Edits to a helical minibinder against a Mesonia LysM protein

The surface that the binder covered on its target, a LysM domain-containing protein from Mesonia, had three parts: a largely hydrophobic loop near the N-terminus, a helix mixing amide and aliphatic side chains, and a loop near the C-terminus. The binder, a 68-residue miniprotein, laid two helices across them. All structures and effects on binding described here were computed, and none was measured.

Target sequence: MKSFLFNKNKGVCLFDFEQTTAESNAQAIQNMRNLLNIHKMSIHDLNLELADGILTVYGEVNCQKTKEIVILLLGNAKGIACVNDKMSLYQELTNGPANANKPSQFYEITPTDNLKKIAKRFYGDESYIDKIINANKPLLTGPTDVFSGLVIRIPN

Starting binder sequence: SERRRRREELMQMAQFLEQQMNYLEQELSKDDGAESKKEAKGLMRYLKRYYDAVMEEMEEQEEEEEQQ

In silico complex, binder last:
Amino acid sequence: MKSFLFNKNKGVCLFDFEQTTAESNAQAIQNMRNLLNIHKMSIHDLNLELADGILTVYGEVNCQKTKEIVILLLGNAKGIACVNDKMSLYQELTNGPANANKPSQFYEITPTDNLKKIAKRFYGDESYIDKIINANKPLLTGPTDVFSGLVIRIPN
Amino acid sequence: SERRRRREELMQMAQFLEQQMNYLEQELSKDDGAESKKEAKGLMRYLKRYYDAVMEEMEEQEEEEEQQ
């Protein structure tokens, strides 16, 4: 099990995080399911558990990128402090290429960041912005879609 | 039916997203700092894309029903 930290005070408001009733959690879970469905995320046997800003995600996905995008889409919801990953990869049942399943580094955007600075920091070259954008679709679709507190994946 | 349930889910999500966008517009009209406005604009762009995706899926379902 891997745990991923998120900024609970930042992100898309998918539920009233100031309420902790069972009804509020059920609504949040339904909204999270809808978010994944509308973005066409391919997850088999999806199950979500939410308690006290901690989200646990179960299911089977086809690749490491899909797993990380699911975590990012849900974890960047306002009110989520942590995502516990209990998903498995189909490729874990076969000997796939190791680099294809290598986890990416997650990075929280700071107030002074933009994608040019992040690309230069991680790749030495500002021209790698599109690599970062493509690695984070549909969370990102363009260079101005980042803001402080958003967590993104930095592709290998 | 599964199709009717899916339409209700899309309608619920569209209404929820409209409420969130309306809330962010109210926050943008307040005398807040530049960082708070930058965050609200980023969230608005994200919510708008999500809302448009929901509306597009509902439109596709209407087209399928009209062809029946």

Each trial edited the parent sequence, meaning the best binder up to that point, and was compared with it.

The first trial made the edit Leu10→Tyr in the binder's first helix, where the leucine only grazed target Ile38. Computed binding stayed about level, and the edit was not kept. The tyrosine rested against target Asn34 and Ile38, and binder Glu9 and Gln20 gained hydrogen bonds, but binder Glu39 lost its salt bridge to target Lys10. The gains and losses may have offset each other.

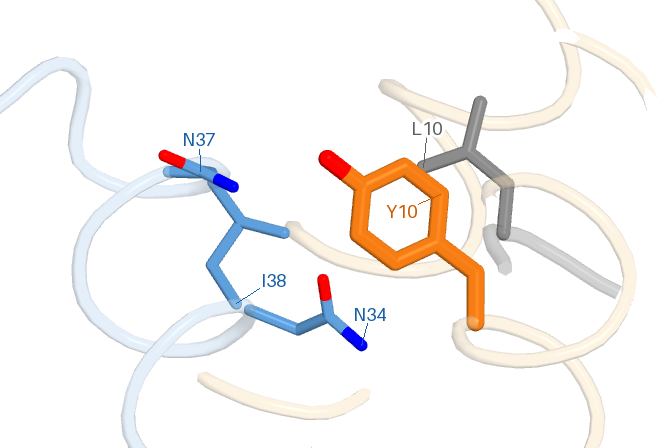
Leu10→Tyr beside target Asn34, Asn37 and Ile38, with the old side chain gray, the new one orange and target residues blue. Here and below, any dashes link polar atoms that lie close in one sampled model; the text goes by what most predictions agree on, which may be fewer bonds.

Lys38→Arg changed a residue in the second helix that had no lasting contact with the target. The calculation favored the edit, and it entered the parent sequence. The arginine hydrogen-bonded to the backbone of target Pro111 and Asp113, while binder Arg49 gained a bond to the backbone of target Pro138. A guanidinium group has more reach and more donors than a lysine amine, which probably helped it bridge the backbone carbonyls.

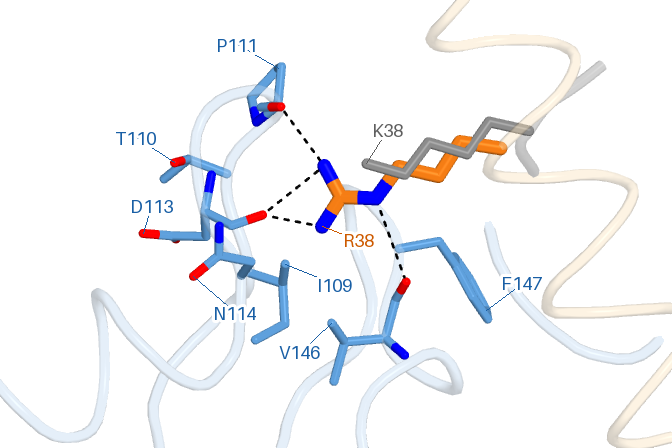
Lys38→Arg with nearby target residues, including Pro111, Asp113 and Val146.

Gly42→Ala, one turn along the same helix, replaced a glycine that lay in faint contact with target Phe147. Computed binding went up, and the alanine was carried forward. Its methyl group sat against target Asp145 and Phe147. It likely filled a small gap, and alanine's greater preference for helices may also have steadied this part of the binder.

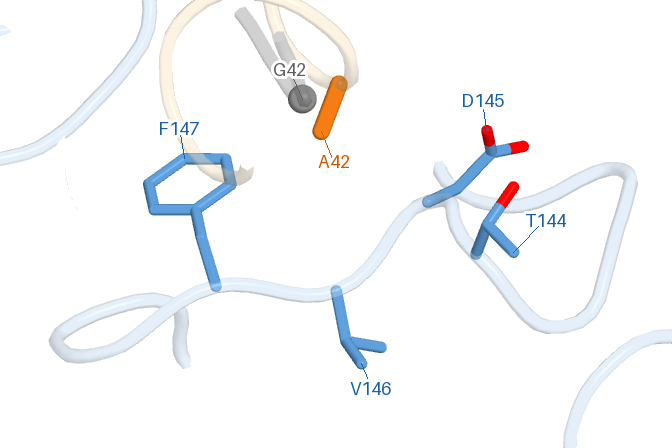
Gly42→Ala beside target Thr144, Asp145, Val146 and Phe147.

Arg49→Val came next, also in the second helix. The arginine had hydrogen-bonded to target Thr141 and the backbone of target Pro138 and Leu139, and formed a salt bridge with target Asp145. The edit was strongly disfavored by the calculation and was dropped. Valine merely brushed target His39 and Thr141. A short nonpolar side chain offers neither donors for the carbonyls nor a charge for the aspartate, which probably accounted for the loss.

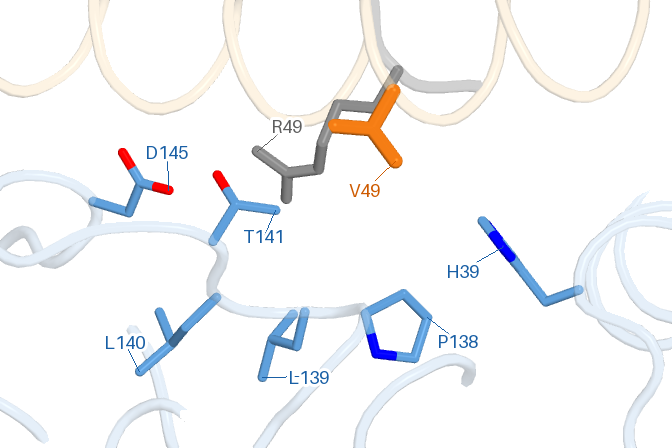
Arg49→Val with target His39, Pro138, Leu139, Thr141 and Asp145.

Glu35→Phe fell in the loop joining the binder's helices, where the glutamate made glancing contact with target Pro111 and Ser148. Computed binding went down, so the glutamate stayed. The phenylalanine only skimmed target Lys78. Elsewhere, binder Arg6 lost its hydrogen bond to target Asn34, and binder Glu57 gained a salt bridge to target Lys40. The ring apparently found no pocket in which to bury itself.

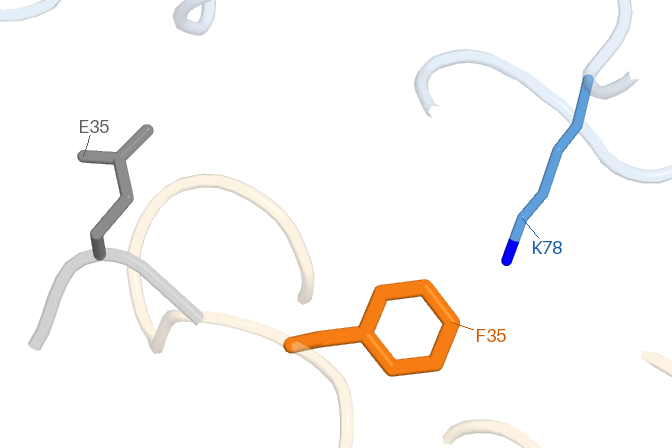
Glu35→Phe near target Lys78, with the old binder laid onto the new pose.

Arg45→Glu reversed a charge in the second helix, where the arginine had hydrogen-bonded to the side chain and backbone of target Thr144 and paired with target Asp145. Computed binding fell sharply, and the parent sequence was retained. The glutamate held no steady contact, and binder Tyr46 came away from target Leu139. A carboxylate cannot donate to a backbone carbonyl, and it was probably repelled by the target's aspartate as well.

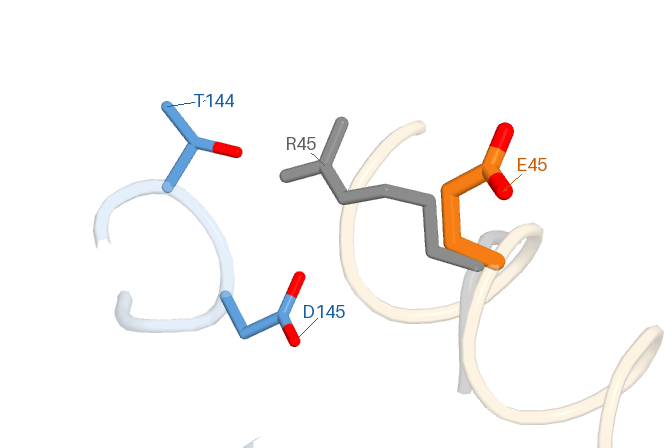
Arg45→Glu beside target Thr144 and Asp145.

Arg6→Glu applied the same exchange to the first helix, at an arginine hydrogen-bonded to target Asn34. The calculation disfavored it by a wide margin, and it was discarded. The glutamate did not engage the target, and binder Tyr50 lost its packing against target Leu14, although binder Glu57 paired with target Lys40. Losing a hold on the target helix at this position was a plausible cause.

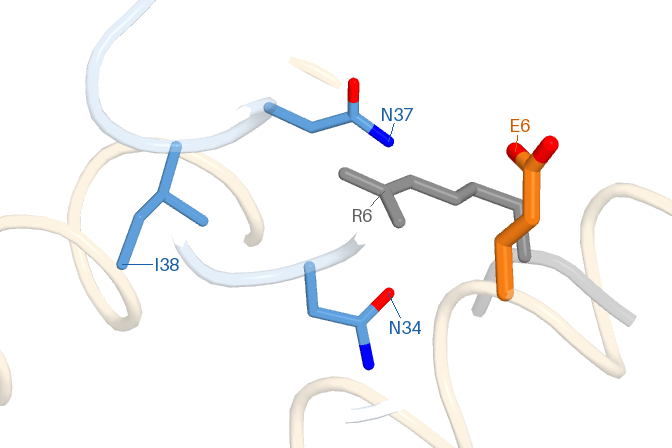
Arg6→Glu beside target Asn34, Asn37 and Ile38.

The following trial combined Arg6→Thr with Glu35→Asn, replacing both the arginine bonded to target Asn34 and the loop glutamate that grazed target Pro111 and Ser148. Computed binding dropped steeply, and neither edit was kept. Neither new residue made a stable contact, though binder Arg5 settled against target Asn34 and Asn37, and binder Ala53 against target Ile38. Threonine may have been too short to reach the target helix, but the effects of the two edits could not be separated.

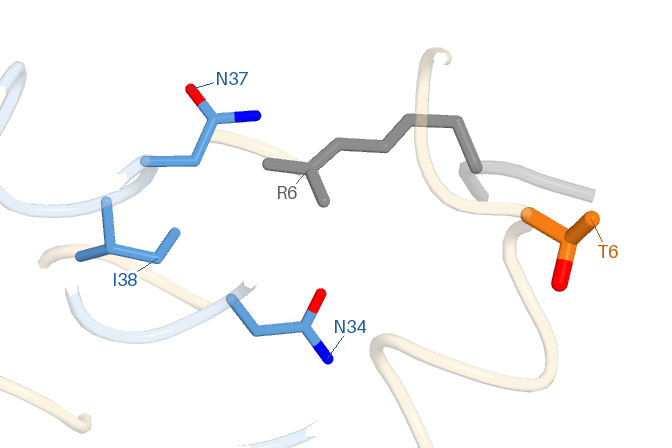
Arg6→Thr beside target Asn34, Asn37 and Ile38.

Leu47→His altered a second-helix leucine that lay against target Val12. This edit was favored by the calculation and joined the parent sequence. The histidine kept that contact, extended to target Cys13 and hydrogen-bonded to its backbone. The binder's first helix gained packing on target Gln30, Asn34 and Leu35, while other second-helix residues gave up some contacts. The imidazole probably suited this loop because it could both cover nonpolar surface and satisfy an exposed backbone group.

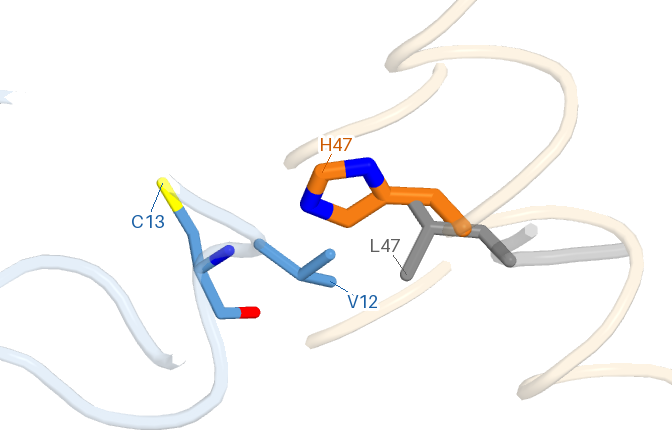
Leu47→His beside target Val12 and Cys13.

Arg49→Thr put a small polar residue in place of the arginine that engaged target Pro138, Leu139, Thr141 and Asp145. The result was a large fall in computed binding, and the arginine remained. Threonine formed no persistent contact. Taken with the valine trial, this suggested that the position needed length and positive charge, for which a hydroxyl on a short stem was no substitute.

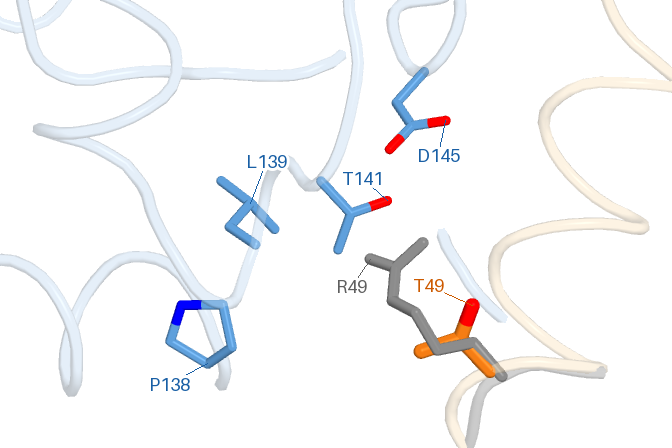
Arg49→Thr with target Pro138, Leu139, Thr141 and Asp145.

Ala42→Tyr enlarged the second-helix residue resting on target Phe147. The calculation disfavored it, and alanine was retained. The tyrosine made a broad set of contacts, lying against target Asp145, Phe147 and Leu150 and bonding to the backbone of target Leu139, and binder Glu35 and Arg38 gained hydrogen bonds too. However, the first helix lost packing on target Gln30, Asn34 and Leu35. The bulky ring may have tilted the binder, gaining local contacts at the expense of distant ones.

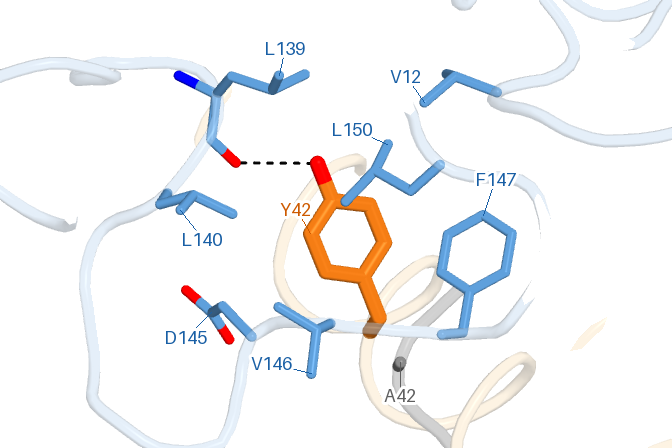
Ala42→Tyr among target residues including Leu139, Asp145, Phe147 and Leu150.

Glu25→Ala trimmed a first-helix side chain that had no regular partner on the target. Computed binding was essentially unchanged, and the parent sequence stood. The alanine had no partner either, consistent with a position outside the interface.

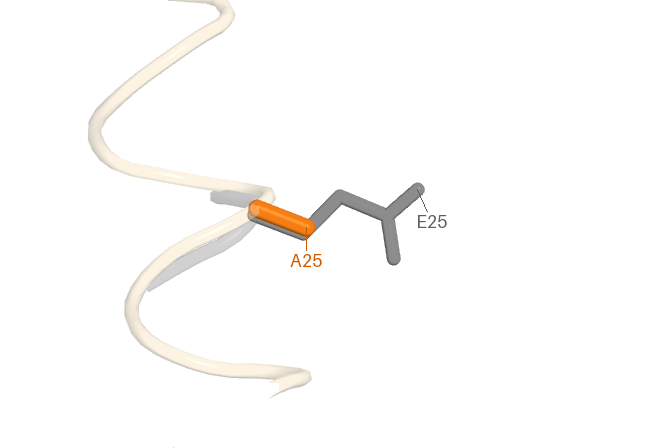
Glu25→Ala, with no target residue close enough to be drawn.

Leu10→Val shortened a first-helix leucine that by then lay against target Asn34. Computed binding went down a long way, and the edit was set aside. The valine scarcely reached that asparagine. Binder Met13 gained contact with target Ile38, and binder Tyr50 lost contact with target Leu14. Valine's shorter reach and its β-branch, which fits helices poorly, may both have contributed.

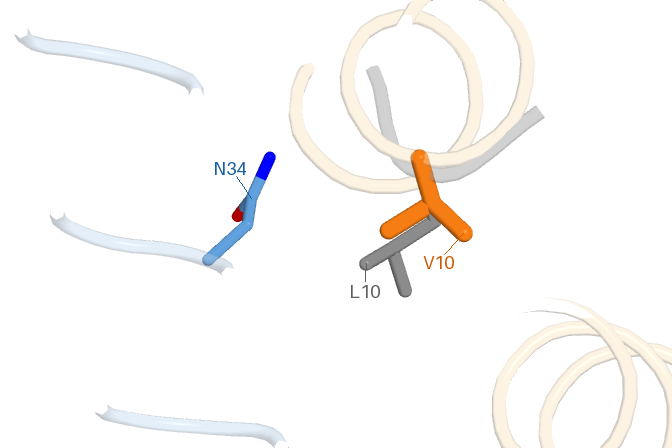
Leu10→Val beside target Asn34.

Phe16→Tyr added a hydroxyl to the first-helix ring that covered target Cys13, Leu14 and Phe15. It was heavily disfavored by the calculation and was not adopted. The tyrosine touched target Leu14, Phe15 and Asp16 but no longer Cys13. Binder Tyr50 also left target Leu14, and binder Glu60 lost its salt bridge to target Lys40. Making room for the hydroxyl probably displaced the ring from a close hydrophobic fit.

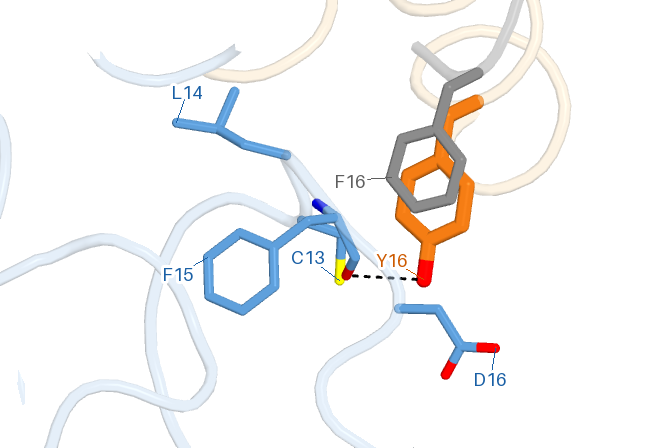
Phe16→Tyr beside target Cys13, Leu14, Phe15 and Asp16.

Leu10→Phe exchanged the leucine on target Asn34 for an aromatic residue. The calculation showed no clear preference, so leucine stayed. The phenylalanine lay against the same asparagine. With the tyrosine and valine results, this implied that the position needed about the reach of leucine and gained little from further bulk.

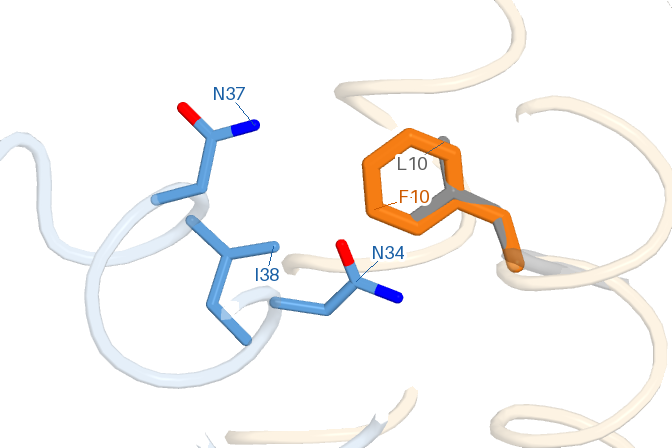
Leu10→Phe beside target Asn34, Asn37 and Ile38.

Glu9→Gln and Glu59→Arg were tried together. Binder Glu9, in the first helix, had rested on target Gln30, while binder Glu59, in the second, had no steady contact. Computed binding hardly moved, and neither edit was carried forward. The glutamine preserved the existing contact and the arginine made none, so neither acidic charge appeared important, although opposing effects could have cancelled.

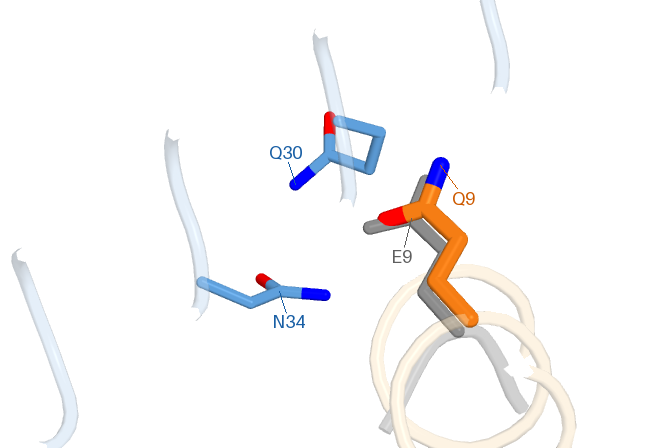
Glu9→Gln beside target Gln30 and Asn34.

Phe16→Trp placed a larger ring where phenylalanine met target Cys13, Leu14 and Phe15. Computed binding decreased greatly, leaving the parent sequence as it was. The tryptophan contacted target Cys13, Phe15 and Asp16 but lost Leu14. Like tyrosine, it had traded part of the hydrophobic patch for an aspartate, suggesting that the site matched the size and nonpolar character of a plain phenyl ring.

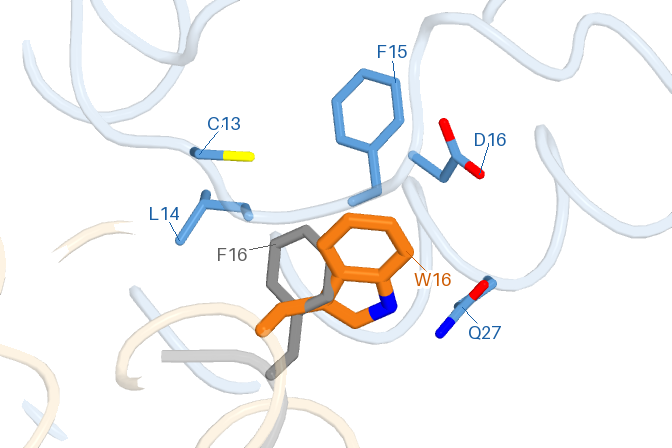
Phe16→Trp with target Cys13, Leu14, Phe15, Asp16 and Gln27.

Another trial paired Arg6→Tyr in the first helix with Glu39→Asp in the second. In this parent sequence the arginine only brushed target Asn37, and the glutamate formed a salt bridge with target Lys10. The pair was favored by the calculation, and both edits were kept. The tyrosine lay against target Asn34, to which binder Glu9 gained a hydrogen bond. The aspartate gave up the salt bridge, fitted against target Phe147 and Ser148, and bonded to the serine's side chain and backbone. A better hold on the target helix, a shorter carboxylate suited to the serine, or both could have produced the gain.

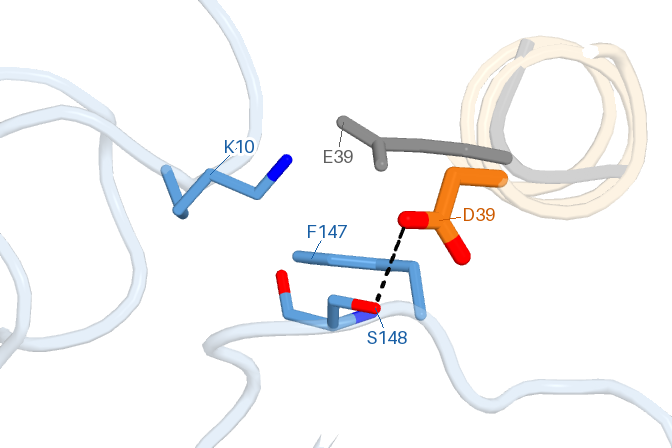
Glu39→Asp with target Lys10, Phe147 and Ser148.

Met13→Asp introduced a charge in the first helix, where methionine had lain against target Asn31 and Leu35. Computed binding remained about the same, and methionine was retained. The aspartate hydrogen-bonded to target Asn34, binder Tyr6 bonded to target Asn37, and binder Ala42 and Leu43 added packing. Binder Tyr46, however, lost its bonds to the backbone of target Leu139 and Asp145. One set of interactions seemed to have replaced another of similar worth.

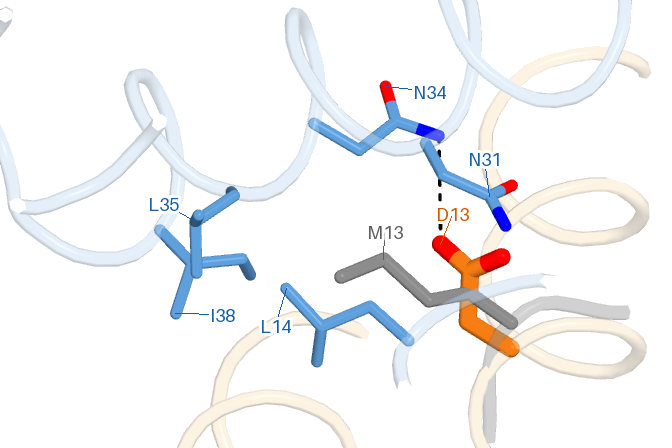
Met13→Asp with target Leu14, Asn31, Asn34, Leu35 and Ile38.

The best design overall carried Arg6→Tyr, Lys38→Arg, Glu39→Asp, Gly42→Ala and Leu47→His. The calculation strongly favored it over the starting binder, and its interface was predicted with confidence.

Final binder sequence: SERRRYREELMQMAQFLEQQMNYLEQELSKDDGAESKRDAKALMRYHKRYYDAVMEEMEEQEEEEEQQ

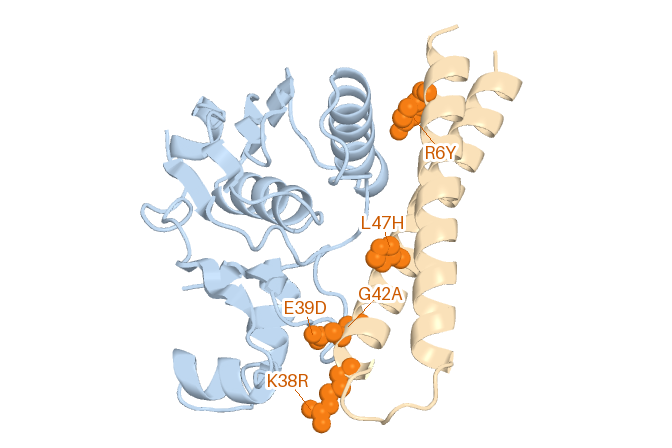
The whole final complex, with the target pale blue, the binder pale orange and side chains that differ from the start as orange spheres.

At the target's C-terminal loop, the predictions favored long, positively charged hydrogen-bond donors at binder positions 45 and 49, where arginines reached both backbone carbonyls and target Asp145. They preferred alanine to glycine or tyrosine at binder position 42, against target Phe147. Arginine was also preferred to lysine at binder position 38, although its hydrogen bonds did not persist in the final model. Binder Tyr46 and Tyr50 spanned the middle of the site, and binder Glu57 and Glu60 paired with target Lys40, but no edit tested these residues.

At the target's N-terminal loop, the predictions favored phenylalanine at binder position 16 and histidine, able both to pack and to bond to backbone, at position 47. Along the target helix, they called for at least leucine's reach at binder position 10 and tolerated polar replacements at positions 9 and 13. Binder Tyr6 and Asp39 were supported only as a pair. The binder edits to avoid, on these predictions, were short side chains at 49, glutamate at 6 or 45, valine at 10, larger rings at 16, and aromatic residues at 35 or 42.